User: The target is the phage portal protein from Paenibacillus: MATTDDGRPKKTATYAEYLVQTALKILNTERFQYVVYDADIGVERSEWANWEDVEIKRDIEEALTAHAEISQAEVLSMERDGQNMYLKIKLTGLAGEAELKEAIEL

The starting antibody Fv, numbered sequentially along each chain, is: VH: EVQLVQSGAEVKKPGESLKISCKGSGYDFTAYSIGWVRQMPGKGLEWMGIIGPYTGFTRYSPSFQGQVTISADKSITTAYLQWSSLKASDTAMYYCARSDWVFHGGFDHWGQGTLVTVSS VL: DIVMTQTPLSSPVTLGQPASISCRSSQSLVDSDGRNNLYWLQQRPGQPPRLLIYEASNRYSGVPDRFSGSGAGTDFTLKISRVEAEDVGVYYCMQNRRMSFTFGGGTKVEIK

Predicted starting complex, target first:
Amino acid sequence: MATTDDGRPKKTATYAEYLVQTALKILNTERFQYVVYDADIGVERSEWANWEDVEIKRDIEEALTAHAEISQAEVLSMERDGQNMYLKIKLTGLAGEAELKEAIEL
Amino acid sequence: EVQLVQSGAEVKKPGESLKISCKGSGYDFTAYSIGWVRQMPGKGLEWMGIIGPYTGFTRYSPSFQGQVTISADKSITTAYLQWSSLKASDTAMYYCARSDWVFHGGFDHWGQGTLVTVSS
Amino acid sequence: DIVMTQTPLSSPVTLGQPASISCRSSQSLVDSDGRNNLYWLQQRPGQPPRLLIYEASNRYSGVPDRFSGSGAGTDFTLKISRVEAEDVGVYYCMQNRRMSFTFGGGTKVEIK
């Protein structure tokens, strides 16, 4: 029975899930698309097909660290295979760390 | 705590359609992917495909591309494996498994399996 | 397509003796972050598989320390230091590069 008793080891696993979910939301938000979002929220995903890997990496890392809860984001690997790009990203939050693996269709 | 509960055994005839399910509970469903694995009677494990956590991205094994459809409904935390036209060679045990993207990426929790029997 | 080859196909062992299982991949399982995308699974008779080892050498939670994984690149080994009756089953290596999965053919461990 999981409850918010006193912040024990399950918070670390739950916190990691929170980081991953937050990062997924940011990575799937096109920057400048939504009026309610700050201009810096999200990524320029529509441009990635025309960008070099280092530009995509920068866009990702800057977008993620713009969120107050994510203090550091590092793209550990970026591998292309056809029209898909496979990402591995280390997320460092205020209370823990997580790793995200995601596939992006370019 | 983490559970993957699959739908019950199926007995079908060639040419029939089938959709089997895998319901996850006890974790944040969208933070982990779900893979499907076939095990033919007396044989080893074969990966069929996987569905990504948030976007619904799917990737299929080349052997199963075009043979099955993998989908998910996040609102009821359920993944699906679907055939439009079953063959006798589809007789097997089918497992769903959660991929732990958060820490290490292995299949860390498995469903109990769904036995599908296709015979004329 | 990454092909995973396991040896031996069958490993009968005496209780309390070691067992060693080999897995070879057709391509390197190391991606650009330097980590090995190699996993070991155990399937006991009549049960679904369970995760034993992740990233070549790390034991998953609740896995006894008699299980150890080693290797890198294309060559990997699972060892059971002292086989117990509950270790009977089929062991699979699995690779997971680029969200694509391939299993080895399996190694049956049984008590002789």
């Amino acid at each position: 029975m999981a409850t918010t008793d006193d912040g024990r080891p399950k918070k670390t696993a739950t916190y990691a899930e929170y980081l991953v979910q937050t990062a997924l939301k940011i990575l799937n938000t096109e920057r400048f698309q939504y009026v309610v979002y700050d201009a810096d929220i999200g990524v320029e995903r529509s441009e990635w097909a025309n960008w070099e890997d280092v530009e995509i990496k920068r866009d990702i890392e800057e977008a993620l660290t713009a969120h107050a809860e994510i203090s550091q984001a590092e793209v550990l690997s970026m591998e292309r295979d056809g029209q898909n790009m496979y990402l591995k990203i280390k997320l460092t939050g205020l209370a823990g760390e997580a790793e995200l693996k995601e596939a992006i269709e370019l | 705590e983490v559970q993957l509960v699959q739908s019950g055994a199926e007995v079908k005839k060639p040419g029939e359609s089938l959709k089997i399910s895998c319901k996850g509970s006890g974790y944040d469903f969208t933070a982990y992917s779900i893979g499907w694995v076939r095990q033919m009677p007396g044989k080893g494990l074969e990966w069929m495909g996987i569905i990504g956590p948030y976007t619904g991205f799917t990737r299929y094994s080349p052997s199963f591309q075009g043979q099955v459809t993998i989908s998910a409904d996040k609102s009821i935390t359920t993944a699906y494996l679907q055939w439009s036209s079953l063959k006798a060679s589809d007789t097997a045990m089918y497992y769903c498994a959660r991929s732990d993207w958060v820490f290490h990426g292995g299949f860390d929790h498995w469903g109990q399996g769904t036995l599908v029997t296709v015979s004329s | 397509d990454i092909v995973m080859t396991q040896t031996p196909l069958s490993s009968p062992v005496t209780l309390g003796q070691p067992a060693s299982i080999s897995c070879r991949s057709s391509q390197s399982l190391v991606d650009s972050d330097g980590r090995n995308n190699l996993y070991w699974l155990q399937q006991r008779p009549g049960q679904p598989p369970r995760l034993l080892i992740y990233e070549a050498s790390n034991r998953y939670s609740g896995v006894p320390d008699r299980f150890s994984g080693s290797g890198a690149g294309t060559d990997f080994t699972l060892k059971i230091s002292r086989v117990e009756a509950e270790d009977v089953g089929v062991y699979y290596c699995m690779q997971n590069r680029r969200m694509s999965f391939t299993f080895g053919g399996g190694t049956k461990v049984e008590i002789k």

Expert: However plausible, the structures and binding effects described here are computed predictions, not measurements.

User: In the first trial, is binding impaired by changing light-chain aspartate 33 to glutamine?

Expert: Yes, predicted binding is severely impaired. Light-chain Asp33 rests against target Leu76 and forms a salt bridge with target Lys88. Neutral glutamine cannot keep that charge pairing, a likely cause, though the variant has no reliably modelled position.

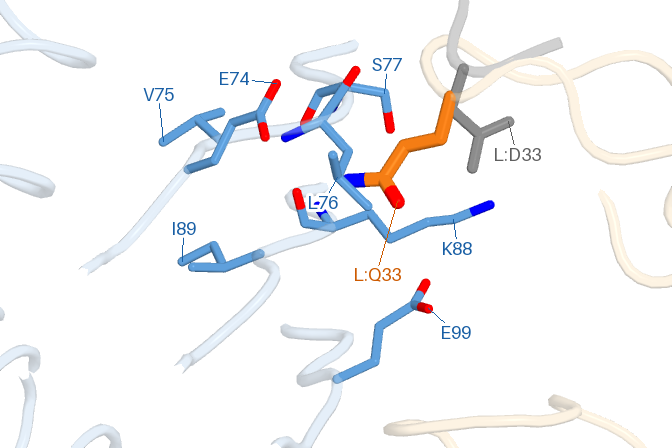
Light-chain aspartate 33 (gray) to glutamine (orange), overlaid on the earlier pose, with target Leu76, Lys88 and Glu99 in blue. These views use one predicted model apiece and draw its polar contacts as dashes; the description keeps to bonds found in a majority of the models.

User: I'm tempted to drop heavy-chain threonine 55 to leucine. Would I miss a better binder?

Expert: No, drop it; predicted binding declines. The threonine only grazes target Asn28 and Glu102. A larger, oily leucine may suit these polar neighbours poorly, but its contacts are uncertain.

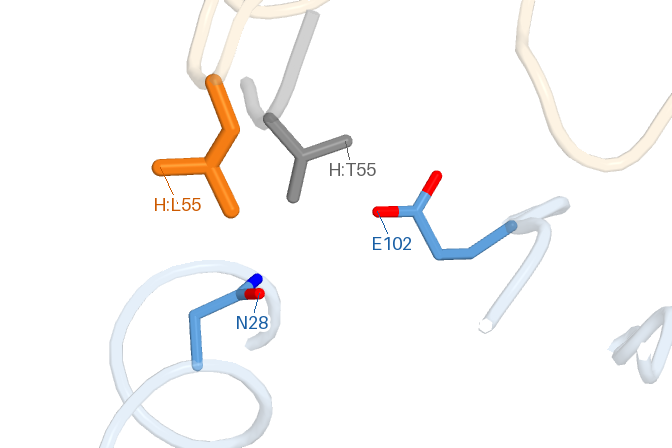
Heavy-chain threonine 55 to leucine, overlaid on the earlier pose, with target Asn28 and Glu102.

User: Does heavy-chain tyrosine 54 to threonine make the association less stable?

Expert: Yes, the modelled association is less stable. The ring lies against Leu24, Lys25 and Asn28 on a target helix. Threonine is probably too short to cover them, although no dependable pose confirms this.

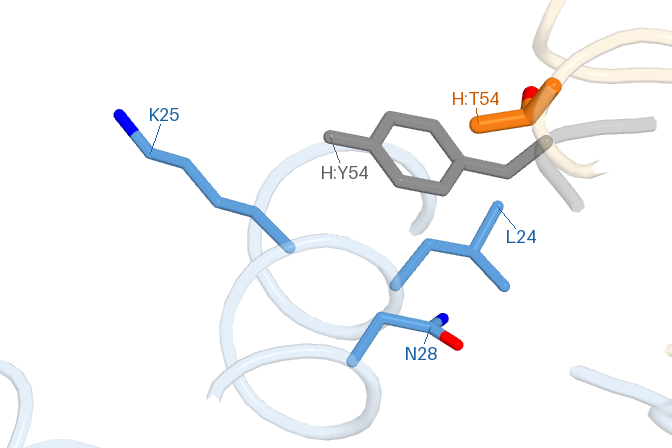
Heavy-chain tyrosine 54 to threonine, overlaid on the earlier pose, with target Leu24, Lys25 and Asn28.

User: Is the heavy-chain aspartate 28 to threonine variant worse at binding than the baseline?

Expert: No, it is predicted to be better, and becomes the baseline. Aspartate puts a negative charge against target Glu17. Threonine keeps the contact and adds side-chain and backbone hydrogen bonds, suggesting that this acid prefers a neutral donor. Heavy-chain Ala31 also gains contact with target Val20.

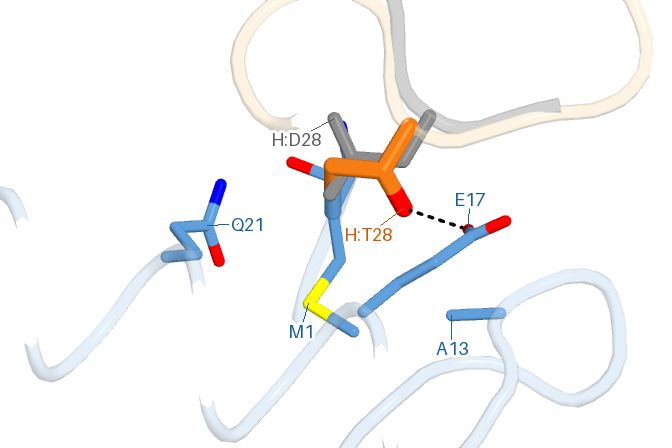
Heavy-chain aspartate 28 to threonine, with target Glu17 and Gln21.

User: Is binding impaired by light-chain serine 32 to isoleucine?

Expert: Yes, computed binding falls sharply. The serine skims the target strand from Leu76 to Glu79. Branched isoleucine may crowd that approach, but the variant cannot be placed with confidence.

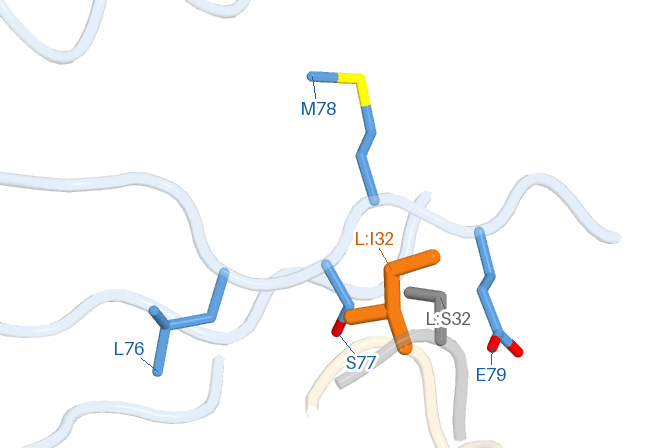
Light-chain serine 32 to isoleucine, overlaid on the earlier pose, with target Leu76 through Glu79.

User: Would dropping heavy-chain tyrosine 54 to arginine mean missing a better binder?

Expert: No, it is expected to bind far worse. Its pose is unresolved, but arginine removes the ring and could bring positive charge near target Lys25. Together with the threonine result, this suggests the patch favors aromatic packing.

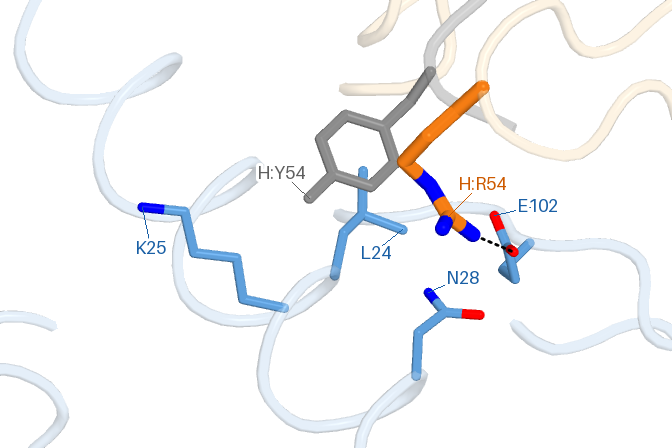
Heavy-chain tyrosine 54 to arginine, with target Leu24, Lys25 and Asn28.

User: Does heavy-chain valine 102 to tryptophan destabilize the association?

Expert: Yes, the predicted association is much less stable. The valine touches target Ala16 and shares a backbone hydrogen bond with target Glu99. Tryptophan may be too bulky between helix and strand, though no trustworthy pose emerges.

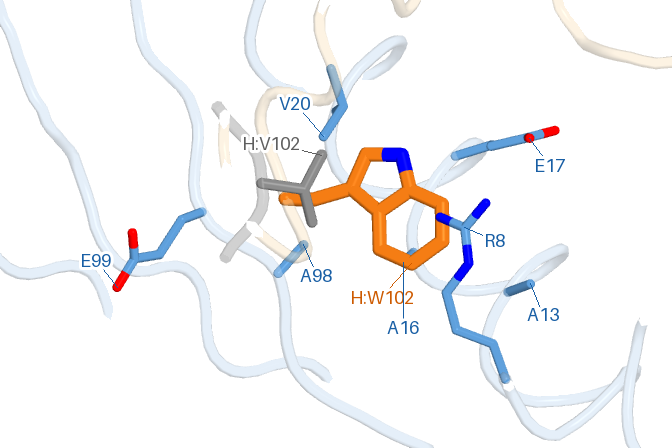
Heavy-chain valine 102 to tryptophan, with target Ala16, Val20 and Glu99.

User: Does the light-chain asparagine 37 to aspartate variant bind worse than the baseline?

Expert: No, it binds better in the model, and the change is kept. Asparagine hardly reaches target Lys101, whereas the similarly sized, negative aspartate forms a salt bridge with it. Light-chain Asp31 and Ser32 also gain hydrogen bonds to target Ser77. These gains apparently outweigh light-chain Glu55 approaching the like-charged target Glu99.

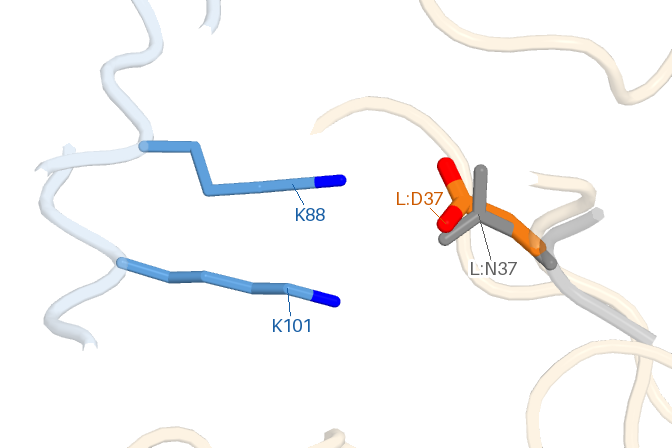
Light-chain asparagine 37 to aspartate, with target Lys88 and Lys101.

User: Is binding impaired by heavy-chain serine 99 to tyrosine?

Expert: Yes, it is predicted to be greatly impaired. The serine has no lasting target contact and the variant's placement is uncertain, so contacts don't explain the loss.

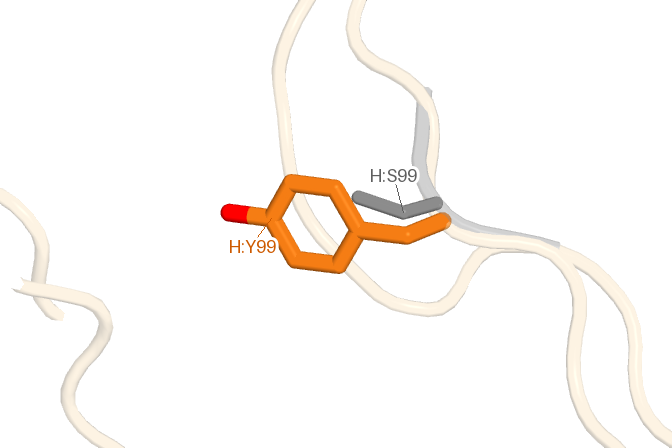
Heavy-chain serine 99 to tyrosine, with no target residue near enough to draw.

User: If I drop light-chain aspartate 33 to asparagine, do I miss a better binder?

Expert: No, modelled binding declines steeply. Asparagine still touches target Leu76 but loses the packing and salt bridge with target Lys88, and the neighbouring hydrogen bonds to target Ser77 disappear. Since both asparagine and glutamine fare badly, the negative charge probably matters.

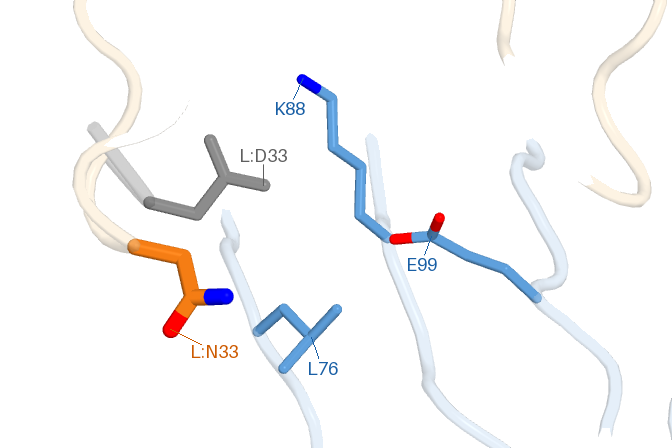
Light-chain aspartate 33 to asparagine, with target Leu76, Lys88 and Glu99.

User: Do heavy-chain glycine 52 to asparagine and tryptophan 101 to leucine together make the association less stable?

Expert: No, the computed association becomes more stable, and both join the baseline. Heavy-chain Asn52 hydrogen-bonds to target Glu102, where glycine has no steady contact, and leucine lies against target Lys101 as tryptophan does. However, heavy-chain Val102 loses contact with target Val20 and its backbone bond to target Glu99, while heavy-chain Phe103 leaves target Ala16. Neither change can be credited alone.

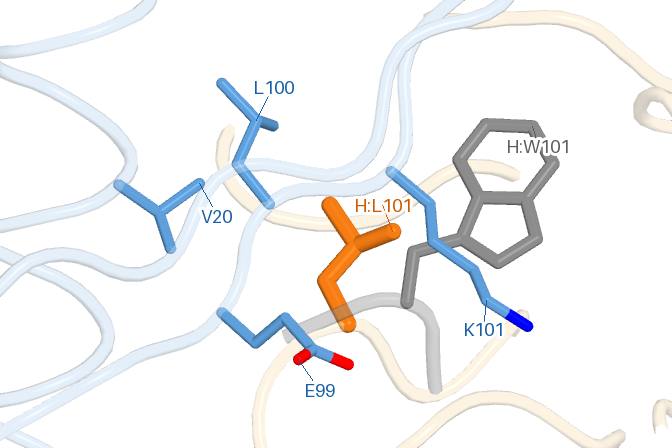
Heavy-chain tryptophan 101 to leucine, with target Val20, Glu99 and Lys101.

User: On this baseline, does heavy-chain serine 99 to tyrosine give a worse binder?

Expert: No, here it is predicted to be better, and it is carried forward. Serine has no steady contact and tyrosine merely brushes target Lys101, but their neighbours shift. Heavy-chain Leu101 gains a backbone hydrogen bond with target Lys101, and heavy-chain Val102 recovers its contacts with target Val20 and Glu99. Some others go, including the bond from heavy-chain Asn52 to target Glu102.

The reversal depends on the preceding pair of changes. Perhaps replacing the nearby tryptophan leaves room for tyrosine to support the loop.

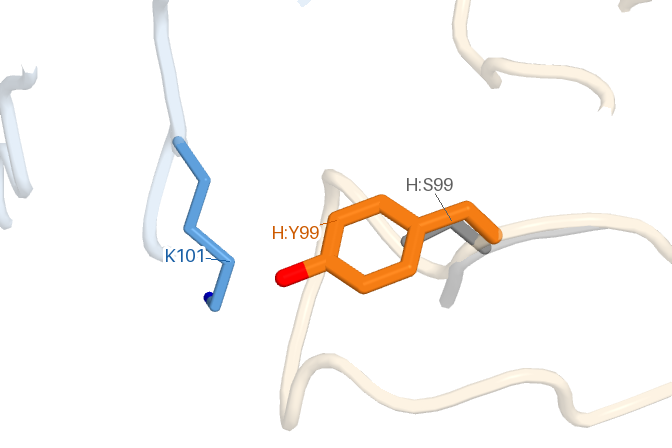
Heavy-chain serine 99 to tyrosine, with target Lys101.

User: Is binding impaired by heavy-chain tyrosine 32 to isoleucine?

Expert: Yes, predicted binding is impaired. Isoleucine still touches target Glu17 but has no hydroxyl to hydrogen-bond with it. Heavy-chain Arg59 also loses its salt bridge to target Asp81. A bridge gained between light-chain Asp37 and target Lys101 apparently does not compensate.

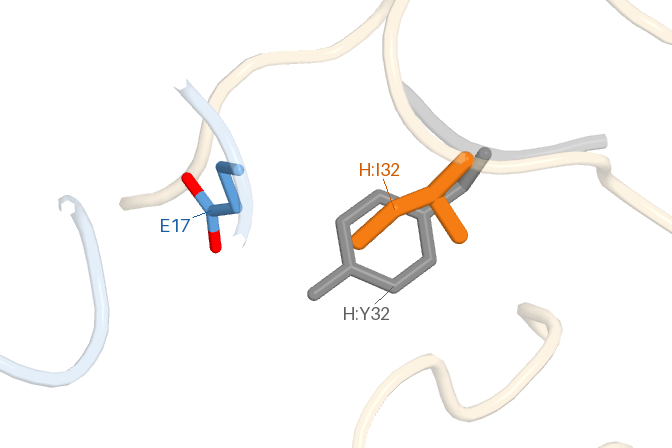
Heavy-chain tyrosine 32 to isoleucine, with target Glu17.

User: I'm tempted to drop the pairing of heavy-chain histidine 104 to glutamate and glycine 105 to glutamine. Would I miss a better binder?

Expert: No, expected binding declines. Both original residues lightly touch target Lys101. Glutamate forms a salt bridge with it, while glutamine makes no steady contact. Heavy-chain Leu101 and Phe103 lose their backbone hydrogen bonds to that lysine, which may cost more than the bridge provides.

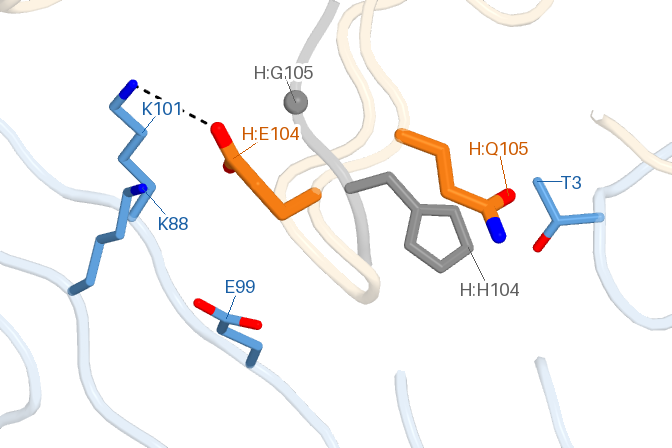
Heavy-chain histidine 104 to glutamate and glycine 105 to glutamine, with target Lys88, Glu99 and Lys101.

User: Does heavy-chain glycine 105 to glutamine alone make the association less stable?

Expert: Yes, modelled stability falls. Glutamine gives up glycine's faint contact with target Lys101, and heavy-chain Phe103 again loses its bond there, although heavy-chain His104 gains contacts with target Lys88 and Glu99. Glycine may permit a loop shape that glutamine disfavors.

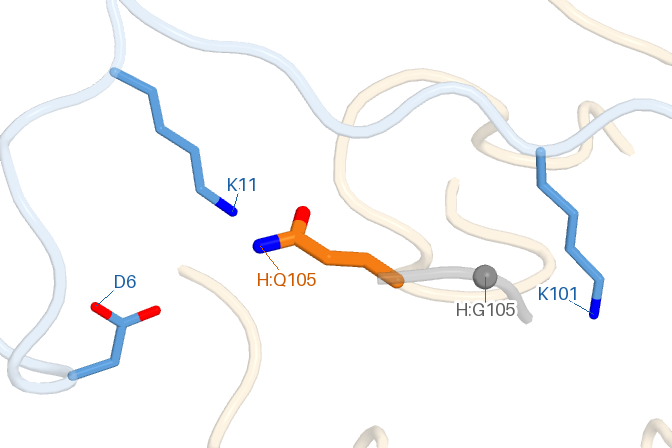
Heavy-chain glycine 105 to glutamine, with target Asp6, Lys11 and Lys101.

User: Is the variant combining heavy-chain valine 102 to tryptophan and light-chain serine 32 to phenylalanine worse than the baseline?

Expert: Yes, its predicted binding is far worse. Tryptophan keeps valine's contacts and adds target Ala13 and Glu17. Phenylalanine touches target Ser77 but forfeits serine's hydrogen bonds to target Ser77 and Glu79, and heavy-chain Arg59 loses its bridge to target Asp81. The blame cannot be divided, though enlarging either position alone also hurts in earlier trials.

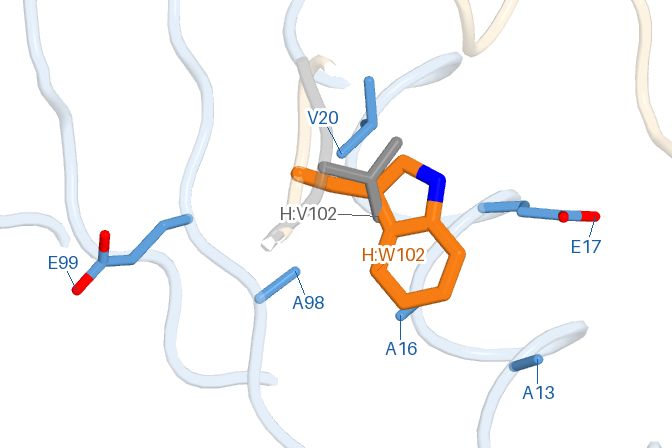
Heavy-chain valine 102 to tryptophan, with target Ala13, Ala16, Glu17 and Val20.

User: Which design is best overall?

Expert: The best carries heavy-chain Thr28, Asn52, Tyr99 and Leu101 with light-chain Asp37. It is predicted to bind far better than the start, with a confidently modelled interface. Its sequence is: VH: EVQLVQSGAEVKKPGESLKISCKGSGYTFTAYSIGWVRQMPGKGLEWMGIINPYTGFTRYSPSFQGQVTISADKSITTAYLQWSSLKASDTAMYYCARYDLVFHGGFDHWGQGTLVTVSS VL: DIVMTQTPLSSPVTLGQPASISCRSSQSLVDSDGRNDLYWLQQRPGQPPRLLIYEASNRYSGVPDRFSGSGAGTDFTLKISRVEAEDVGVYYCMQNRRMSFTFGGGTKVEIK

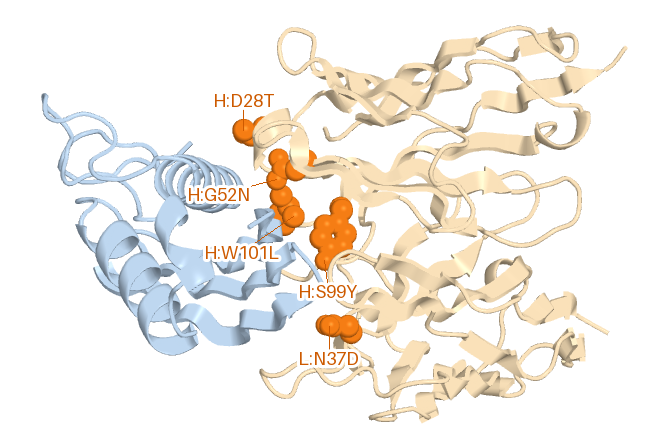
The final complex, with the target pale blue, the binder pale orange and the changed side chains as orange spheres.

User: What does this target want from a binder?

Expert: Along the target helix, the predictions favor neutral hydrogen-bond donors for Glu17, supplied by heavy-chain Thr28 and Tyr32, and an aromatic heavy-chain Tyr54 over target Leu24 and Lys25.

At target Glu99 and Lys101, they favor backbone hydrogen bonds from heavy-chain residues 101 to 103, with compact Val102 and flexible Gly105 in that loop. Heavy-chain Tyr99 helps only once heavy-chain Asn52 and Leu101 are present.

Across the strands, they favor complementary charges. In the final model, light-chain Asp31, Asp33 and Asp37 all pair with target Lys88, light-chain Arg35 with target Glu99, light-chain Arg97 and Arg98 with target Glu79, and heavy-chain Arg59 with target Asp81.

They argue against neutralizing light-chain Asp33, putting bulky side chains at light-chain Ser32 or heavy-chain Val102, replacing the helix-facing tyrosines, or gaining side-chain contacts at the expense of the backbone bonds to target Lys101.